The target is LD-carboxypeptidase from Clostridium.

Target sequence: MELLKHGDSVGIVACSNGLDKKSNIIMKELEETLSILGFQTIFSNNLYRTKSIFNGSNKEKAEILMDFFNNPDIKAIFDVSGGDLANGILDYLDFEIIKKNPKLFFGYSDLTVILNAIYAKTGMKTCLYQIRNIVDENKDIQINNFKNTFINMKTNKEYNEITTVENKNLS

Starting binder sequence: MTVYEIVKEVIKKHLKDERFVVKIYMNEDDDDTIVEIEGLLSAESILKLDEDIKEKAKKHGYKDFFVVLLLKNLKH

Computed backbone of the complex, before any changes:
């Protein structure tokens, strides 16, 4: 797993439902928190809903995600959306681009369909995590754990591997 | 009950009928957990696994803790 470091750029996308415009306050807090962690934030230009729950066409949303994967300065991509629209972009993703440009990709809830498709088709690890947690209730715990898990710091904690369960006749 | 024991118990219940290998990584403070799942799982199974881990942890007094599920294919 490739760690983030101070000075890296990170991308913010919304591949499912567009965010309510009131979420602009939360996105500003997210950008500030990511800046404190050492990152420059690049927002997609279509985070917010413009009509009903939509924040652009499926093709437009997929193209933005592919542009972020193709951008070598972006070291991680965080999806901040949820809902039920993420499945619609799958046919427009270019998994060869993703395979050639592996990077950390985070999503939650409805994004699981995209996370699963990327991991199944490219072998790239994907992360089921909502980055908005670092600006929500209990943010101090979330920020500390995100730092320890994904940021290359002098004091990163060690993780112990424990292998526990295999399917091949559980009894 | 530790976070590790909660995660292990939920994983065993949810994945008993599917081909998989699970690796659990814990830090020393037992407050964040990386669960790597190697296998073909449906999106619904993955979301349910995540939800149940968090719900069981909440029932055992963990208000918020950090769980990340890393999805890894067996081969393509």
């Amino acid at each position: 797993m490739e760690l983030l470091k101070h000075g890296d750029s990170v991308g913010i996308v919304a591949c499912s439902n567009g965010l309510d415009k009131k979420s602009n306050i939360i996105m500003k807090e997210l950008e500030e928190t990511l800046s404190i962690l050492g990152f420059q934030t690049i927002f997609s230009n279509n985070l917010y809903r413009t009509k009903s729950i939509f924040n652009g066409s499926n093709k437009e949303k997929a193209e933005i995600l592919m542009d972020f994967f193709n951008n070598p300065d972006i070291k991680a991509i965080f999806d901040v959306s949820g809902g039920d629209l993420a499945n619609g972009i799958l046919d427009y993703l270019d998994f060869e681009i993703i395979k050639k440009n592996p990077k950390l990709f985070f999503g939650y809830s409805d994004l699981t369909v995209i996370l699963n498709a990327i991991y199944a088709k490219t072998g790239m690890k994907t992360c089921l995590y909502q980055i908005r947690n670092i600006v929500d209730e209990n943010k101090d715990i979330q920020i500390n754990n995100f730092k320890n898990t994904f940021i290359n710091m002098k004091t990163n904690k060690e993780y112990n591997e424990i292998t526990t369960v295999e399917n091949k006749n559980l009894s | 009950m530790t976070v590790y024991e909660i995660v292990k118990e939920v994983i065993k219940k949810h994945l008993k009928d599917e081909r998989f290998v699970v690796k659990i990584y814990m830090n020393e403070d037992d407050d964040d957990t990386i669960v790597e799942i190697e296998g073909l799982l449906s999106a619904e199974s993955i979301l349910k696994l995540d939800e149940d881990i968090k719900e069981k942890a909440k029932k055992h007094g963990y208000k918020d803790f950090f769980v990340v599920l890393l999805l890894k294919n067996l081969k393509h």

All structures here are computed rather than measured, so read every effect on binding as a prediction.

## Design 1

How does the binder with Tyr4→Val + Asn73→Phe compare with the template, the best design so far (here, the starting sequence)?

Prediction: It probably underperforms the template. The binder's Tyr4, in the first helix, rests against target Ile162, and Asn73, in the third strand, against target Tyr119. Valine shortens one side chain while phenylalanine enlarges the other, but the variant cannot be placed reliably enough to show which matters.

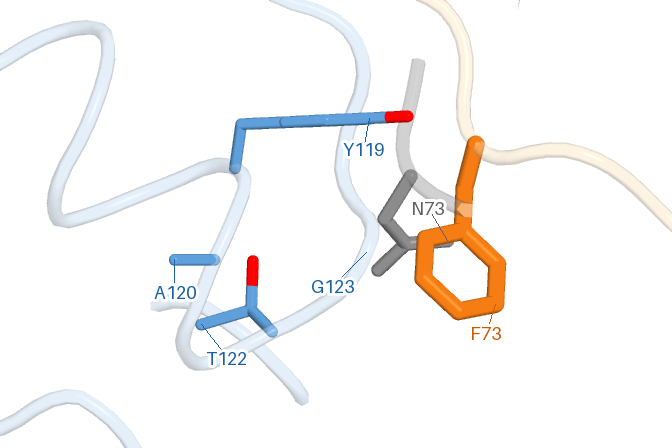
Asn73→Phe near target Tyr119 and Ala120, with the old side chain gray, the new one orange and target residues blue. Only one of the repeated predictions is pictured each time, with dashes for its possible hydrogen bonds; the discussion ignores those that don't recur across predictions.

## Design 2

Does Asp64→Asn + Phe66→His enhance binding to the target?

Prediction: No, it reduces binding. The binder's loop residue Asp64 hydrogen-bonds to target Asn138, while Phe66, in the third strand, nestles among target Tyr129, Asn145, Phe146, Thr149 and Phe150. The variant's position is uncertain, but polar histidine may suit this aromatic patch poorly.

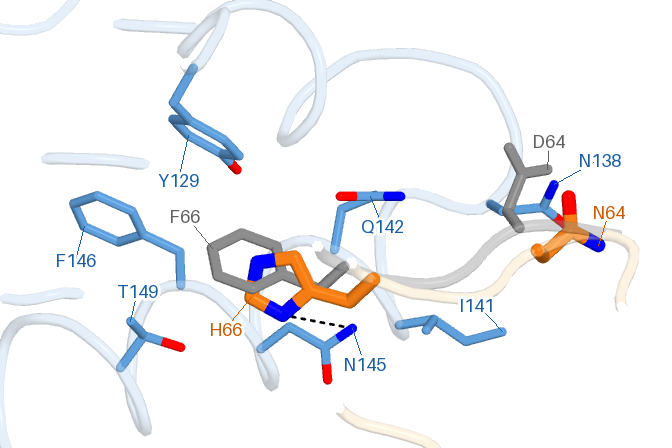
Asp64→Asn + Phe66→His near target Tyr129, Asn138 and Phe146.

## Design 3

Can Val22→Ala + Leu40→Tyr be regarded as beneficial for engaging the target?

Prediction: Yes, it is beneficial, and this design becomes the template. In the binder's first strand, Val22 pairs its backbone with target Val165, whereas alanine only grazes target Thr163 and Thr164. Loop residue Leu40 brushes target Tyr119, and its replacement finds no lasting partner.

Elsewhere, binder Lys72 and Asn73 gain packing with target Tyr119 and Asn116, respectively, while binder Ile24, Tyr25 and Asp32 lose interactions. These contacts do not clearly explain the gain.

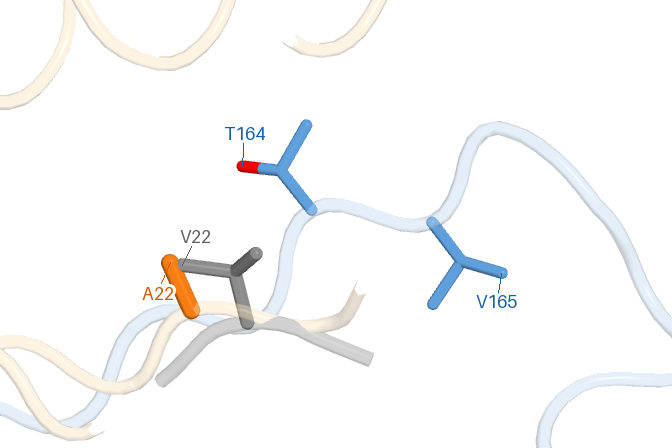
Val22→Ala beside target Thr164 and Val165.

## Design 4

How does Ile24→Tyr + Met26→Lys fare against the template?

Prediction: It probably falls far below the template. Both residues lie in the binder's first strand, lightly touching the target stretch from Glu158 to Ile162. No dependable binding arrangement emerges. Added bulk or charge may disturb the strand, though such light contacts say little.

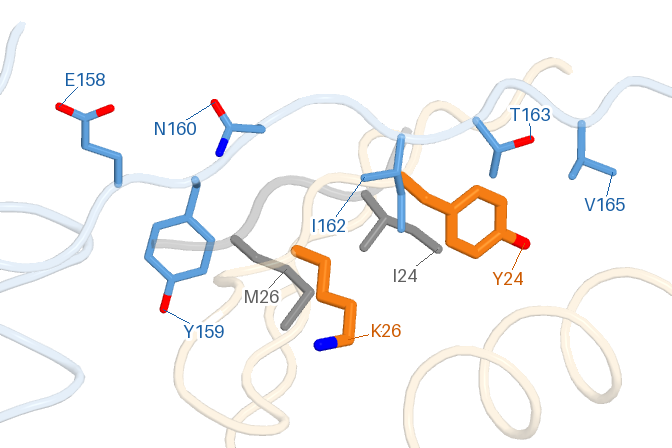
Ile24→Tyr + Met26→Lys along target Tyr159, Asn160 and Ile162.

## Design 5

Does the Ala22→Asp + Phe66→Tyr variant bind the target more strongly?

Prediction: No, it greatly reduces binding. Aspartate adds charge where the binder's Ala22 skims target Thr163 and Thr164. Tyrosine adds a hydroxyl to the ring lying against target Tyr129 and Phe146. Burying either polar group could be costly, but the model settles on no clear complex.

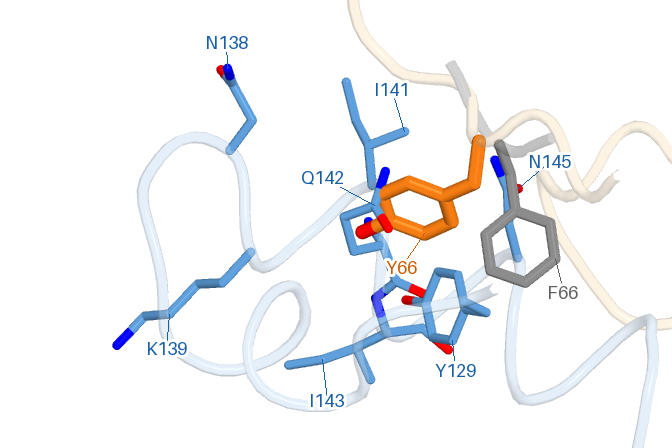
Phe66→Tyr, with the variant overlaid on the earlier design's pose, near target Tyr129, Gln142 and Asn145.

## Design 6

Is Ala22→Leu + Lys63→Ala + Val67→Glu helpful for engaging the target?

Prediction: No, it is strongly detrimental. All three binder residues make only glancing contact: Ala22 with target Thr163 and Thr164, loop residue Lys63 with target Asn138, and third-strand Val67 with target Leu128 and Tyr129. The variant has no trustworthy placement. Glutamate favors strands less than valine does, which may contribute.

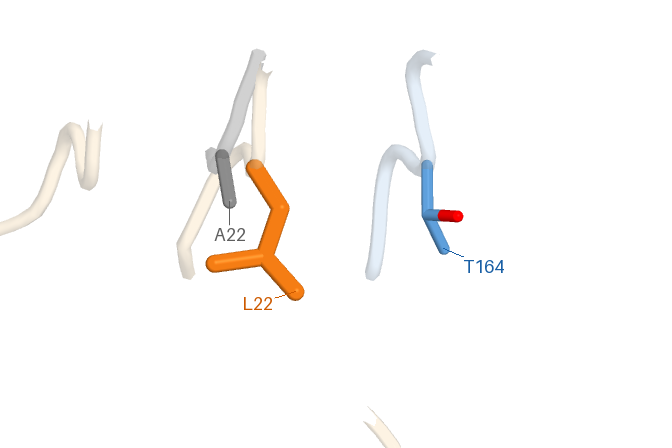
Ala22→Leu beside target Thr164.

## Design 7

How does Phe66→Leu + Lys72→Arg compare with the template?

Prediction: It probably performs much worse. Leucine keeps binder position 66 hydrophobic but removes the flat ring from the target's aromatic patch. Arginine keeps the charge of binder Lys72, which lies against target Tyr119 and Lys125. The docking is unresolved, so the lost ring is only a plausible cause.

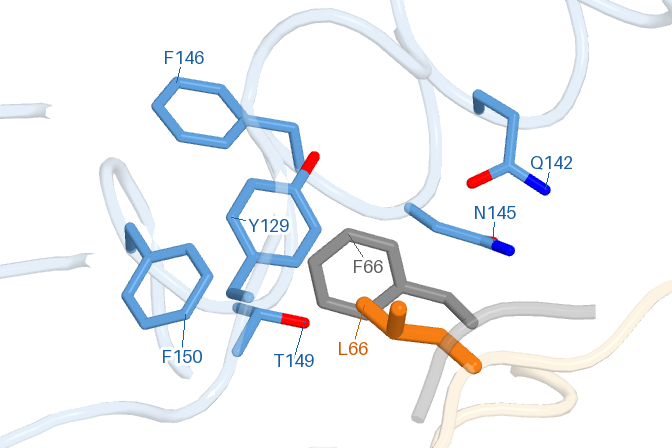
Phe66→Leu among target Tyr129, Phe146 and Phe150.

## Design 8

Does Glu36→Lys + Phe65→Ala improve binding?

Prediction: No, it sharply weakens binding. Glu36, in the binder's second strand, forms a salt bridge with target Lys125, so lysine would bring like charges together. The binder's loop residue Phe65 hydrogen-bonds to target Gln142 through its backbone, which alanine could in principle also do. Repulsion is therefore the simpler inference, although the variant's placement is unreliable.

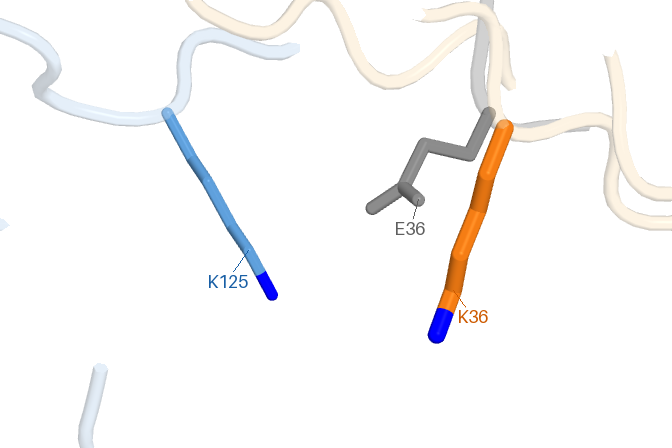
Glu36→Lys next to target Lys125.

## Design 9

Can Ala22→Leu + Lys75→Met be considered beneficial at this interface?

Prediction: No, it is detrimental. The binder's Ala22 lies lightly against target Thr163 and Thr164, and Lys75, in its tail, just reaches target Asn116. No convincing complex forms in the model. Leucine at 22 has now appeared in two weaker designs, suggesting limited room there.

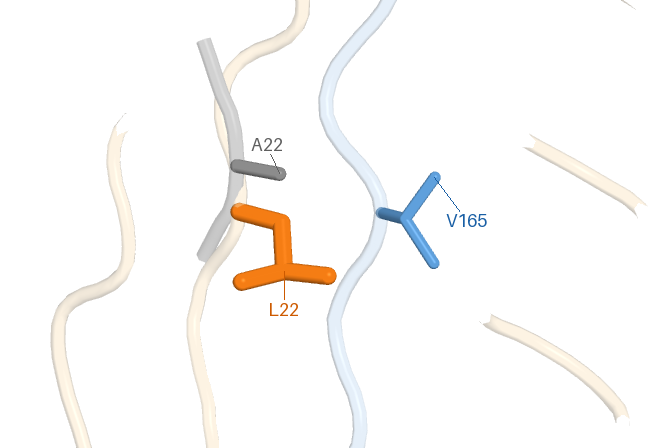
Ala22→Leu near target Val165.

## Design 10

How does the Phe66→Ala + Val68→His binder measure up to the template?

Prediction: It probably underperforms by a wide margin. Phe66 and Val68 project from the same face of the binder's third strand, both meeting target Tyr129 and Phe150. The variant cannot be positioned with confidence. Alanine probably leaves a gap, while histidine brings polarity to a largely nonpolar surface.

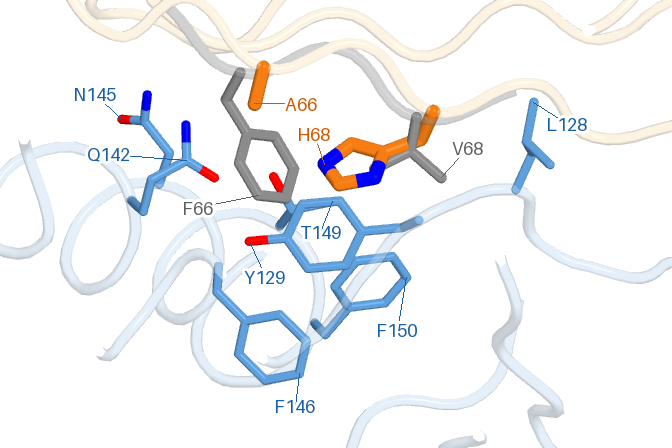
Phe66→Ala + Val68→His, with the variant overlaid on the earlier design's pose, near target Tyr129, Phe146 and Phe150.

## Design 11

Does Asp31→Thr + Ala43→Glu + Asp64→Gly enhance binding?

Prediction: Yes, it greatly enhances binding, and this design becomes the template. The binder's loop position 31 keeps its backbone hydrogen bond to target Asn145. In the second helix, Glu43 retains alanine's contact with target Thr112 and extends to target Val113. Binder Asp64 had leaned on target Asn138 and hydrogen-bonded to target Gln142, whereas glycine bonds to Gln142 through its backbone.

Binder Val68 also gains target Cys127, while binder Phe66 loses target Phe150. Glutamate's reach and glycine's flexibility may both help, but no mutation can be credited alone.

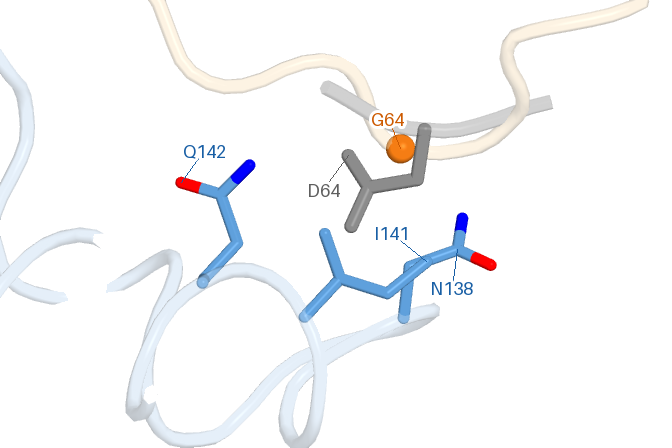
Asp64→Gly near target Asn138, Ile141 and Gln142.

## Design 12

Is Tyr4→Leu + Met26→Glu + Phe66→Tyr favorable for target engagement?

Prediction: No, it is highly detrimental. Binder position 4 grazes target Thr163 before and after. Glu26 loses the backbone pairing that Met26 made with target Asn160. Tyr66 keeps target Gln142 and Asn145 but gives up Tyr129, Phe146 and Thr149, suggesting that the hydroxyl displaces the ring. Binder Phe65 and Val68 also lose contacts nearby.

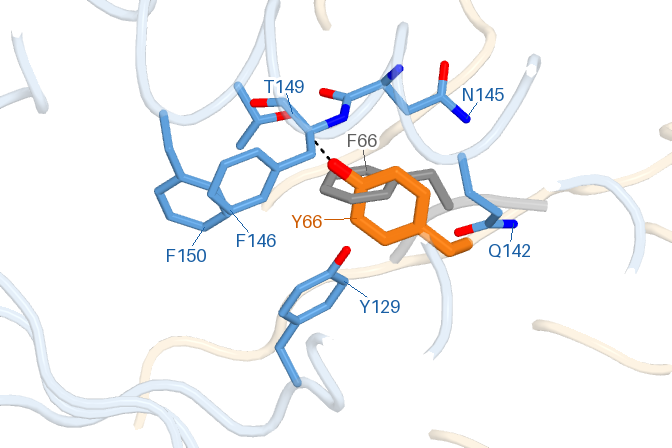
Phe66→Tyr among target Tyr129, Gln142, Asn145 and Phe146.

## Design 13

Where does Asn27→Gln + Phe66→Leu stand relative to the template?

Prediction: It probably stands far below it. In the binder's first strand, Asn27 hardly meets the target, while glutamine settles against target Tyr159. Binder Leu66 holds target Tyr129 and Asn145 but loses Gln142, Phe146 and Thr149. New contacts form around target Val165, yet apparently cannot offset the poorer filling of the aromatic patch.

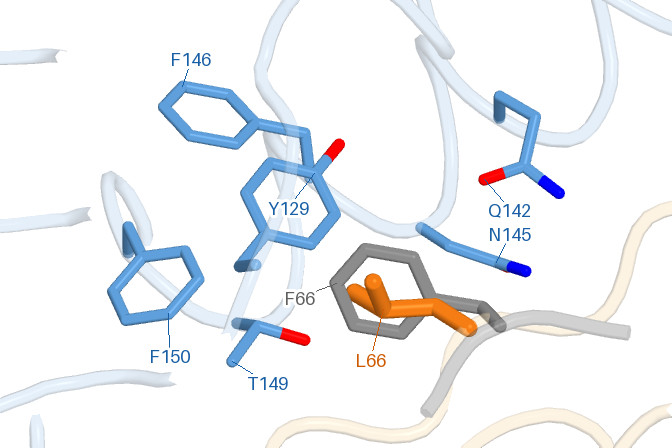
Phe66→Leu facing target Tyr129, Asn145 and Phe146.

## Design 14

Does the Leu15→Phe + Asp32→Gly variant strengthen binding?

Prediction: Yes, it enhances binding, and this design becomes the template. The binder's loop residue Leu15 lies against target Val165, Glu166 and Asn167, while phenylalanine keeps only the backbone hydrogen bond to Asn167. In the second strand, Gly32 loosens aspartate's contact with target Asn145.

The gains are indirect: binder Lys16 bonds through its backbone to target Asn167, and binder Phe20 packs against target Val165 and Glu166. This may seat the loop better, although binder Phe65 and Val68 lose contacts.

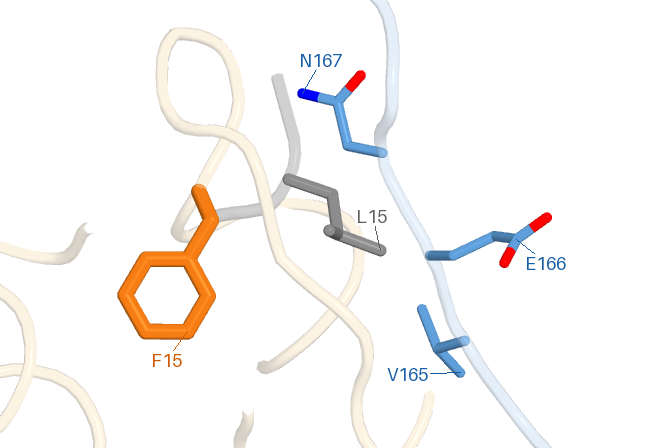
Leu15→Phe beside target Val165, Glu166 and Asn167.

## Design 15

Can Glu18→Lys + Val21→Lys be regarded as an aid to engaging the target?

Prediction: No, it is detrimental. The binder's loop position 18 keeps its backbone hydrogen bond to target Asn167, and first-strand Lys21 contacts target Thr164 more closely than valine did. However, binder Phe20 and Ala22 lose their backbone pairing with target Asn167 and Val165, and binder Ile11 leaves Val165. Giving up strand-favoring valine may loosen this edge.

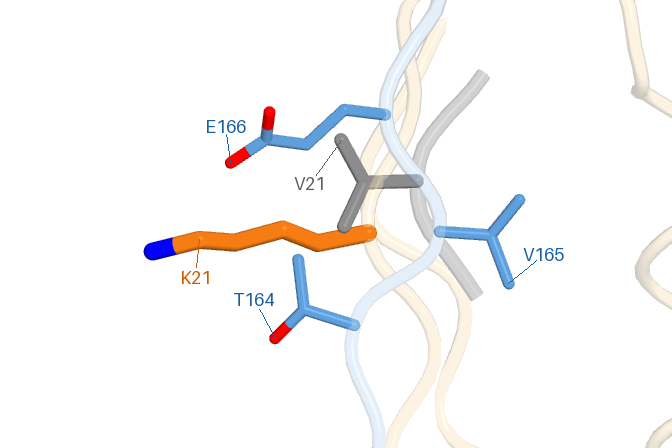
Val21→Lys alongside target Thr164, Val165 and Glu166.

## Design 16

How does Tyr4→Glu + Glu43→Pro perform next to the template?

Prediction: It probably performs far worse. The binder's Tyr4 rests on target Thr163, whereas glutamate only skims target Asn160. Binder Pro43 keeps target Thr112 but loses Val113, and proline can strain a helix. Binder Phe15 and Phe20 also lose their backbone bonds to target Asn167, suggesting a wider shift.

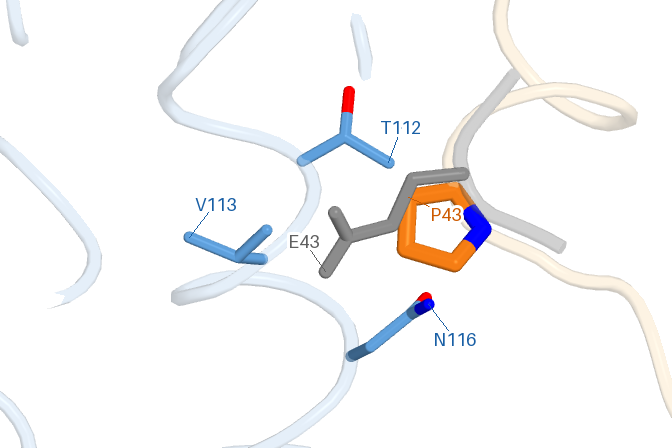
Glu43→Pro near target Thr112, Val113 and Asn116.

## What the predictions favor

Design 14 is the best overall, with a confidently modeled interface and predicted binding far better than the start. It carries Leu15→Phe + Val22→Ala + Asp31→Thr + Asp32→Gly + Leu40→Tyr + Ala43→Glu + Asp64→Gly.

Final binder sequence: MTVYEIVKEVIKKHFKDERFVAKIYMNEDDTGTIVEIEGYLSEESILKLDEDIKEKAKKHGYKGFFVVLLLKNLKH

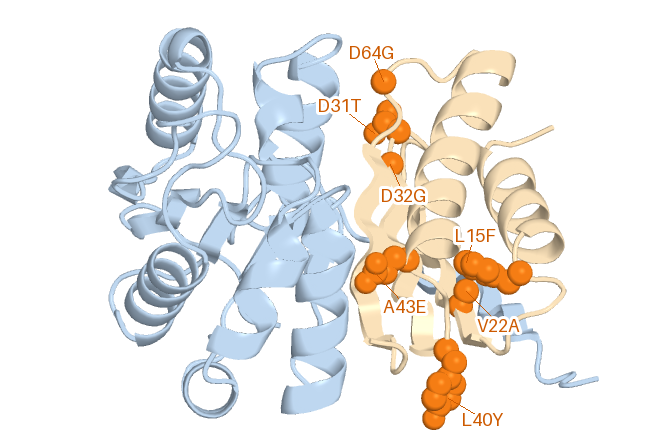
The whole final complex, with the target pale blue, the binder pale orange and side chains that differ from the start as orange spheres.

Mutations always came in groups, so preferences at single positions are inferences. The predictions favor a binder that pairs backbones with two target strands: binder Phe20, Ala22, Ile24 and Met26 along target Asn160 to Asn167, and binder Leu69 and Leu71 along target Thr126 to Leu128. Near the first pairing, they favor a small residue at binder position 22, valine at 21 and tyrosine at 4.

The target's aromatic patch around Tyr129, Phe146 and Phe150 appears to want phenylalanine at binder position 66 and a compact nonpolar side chain at 68. Every design that replaces Phe66, whether with histidine, tyrosine, leucine or alanine, is predicted to bind worse. Around that patch, the models favor an acidic binder residue at 36 facing target Lys125, glutamate at 43 reaching target Val113, and glycine at 64 beside target Gln142.

The predictions argue against bulk or charge at binder position 22, charge at 26, lysine at 36, proline at 43, and any new side-chain contact that comes at the expense of backbone pairing.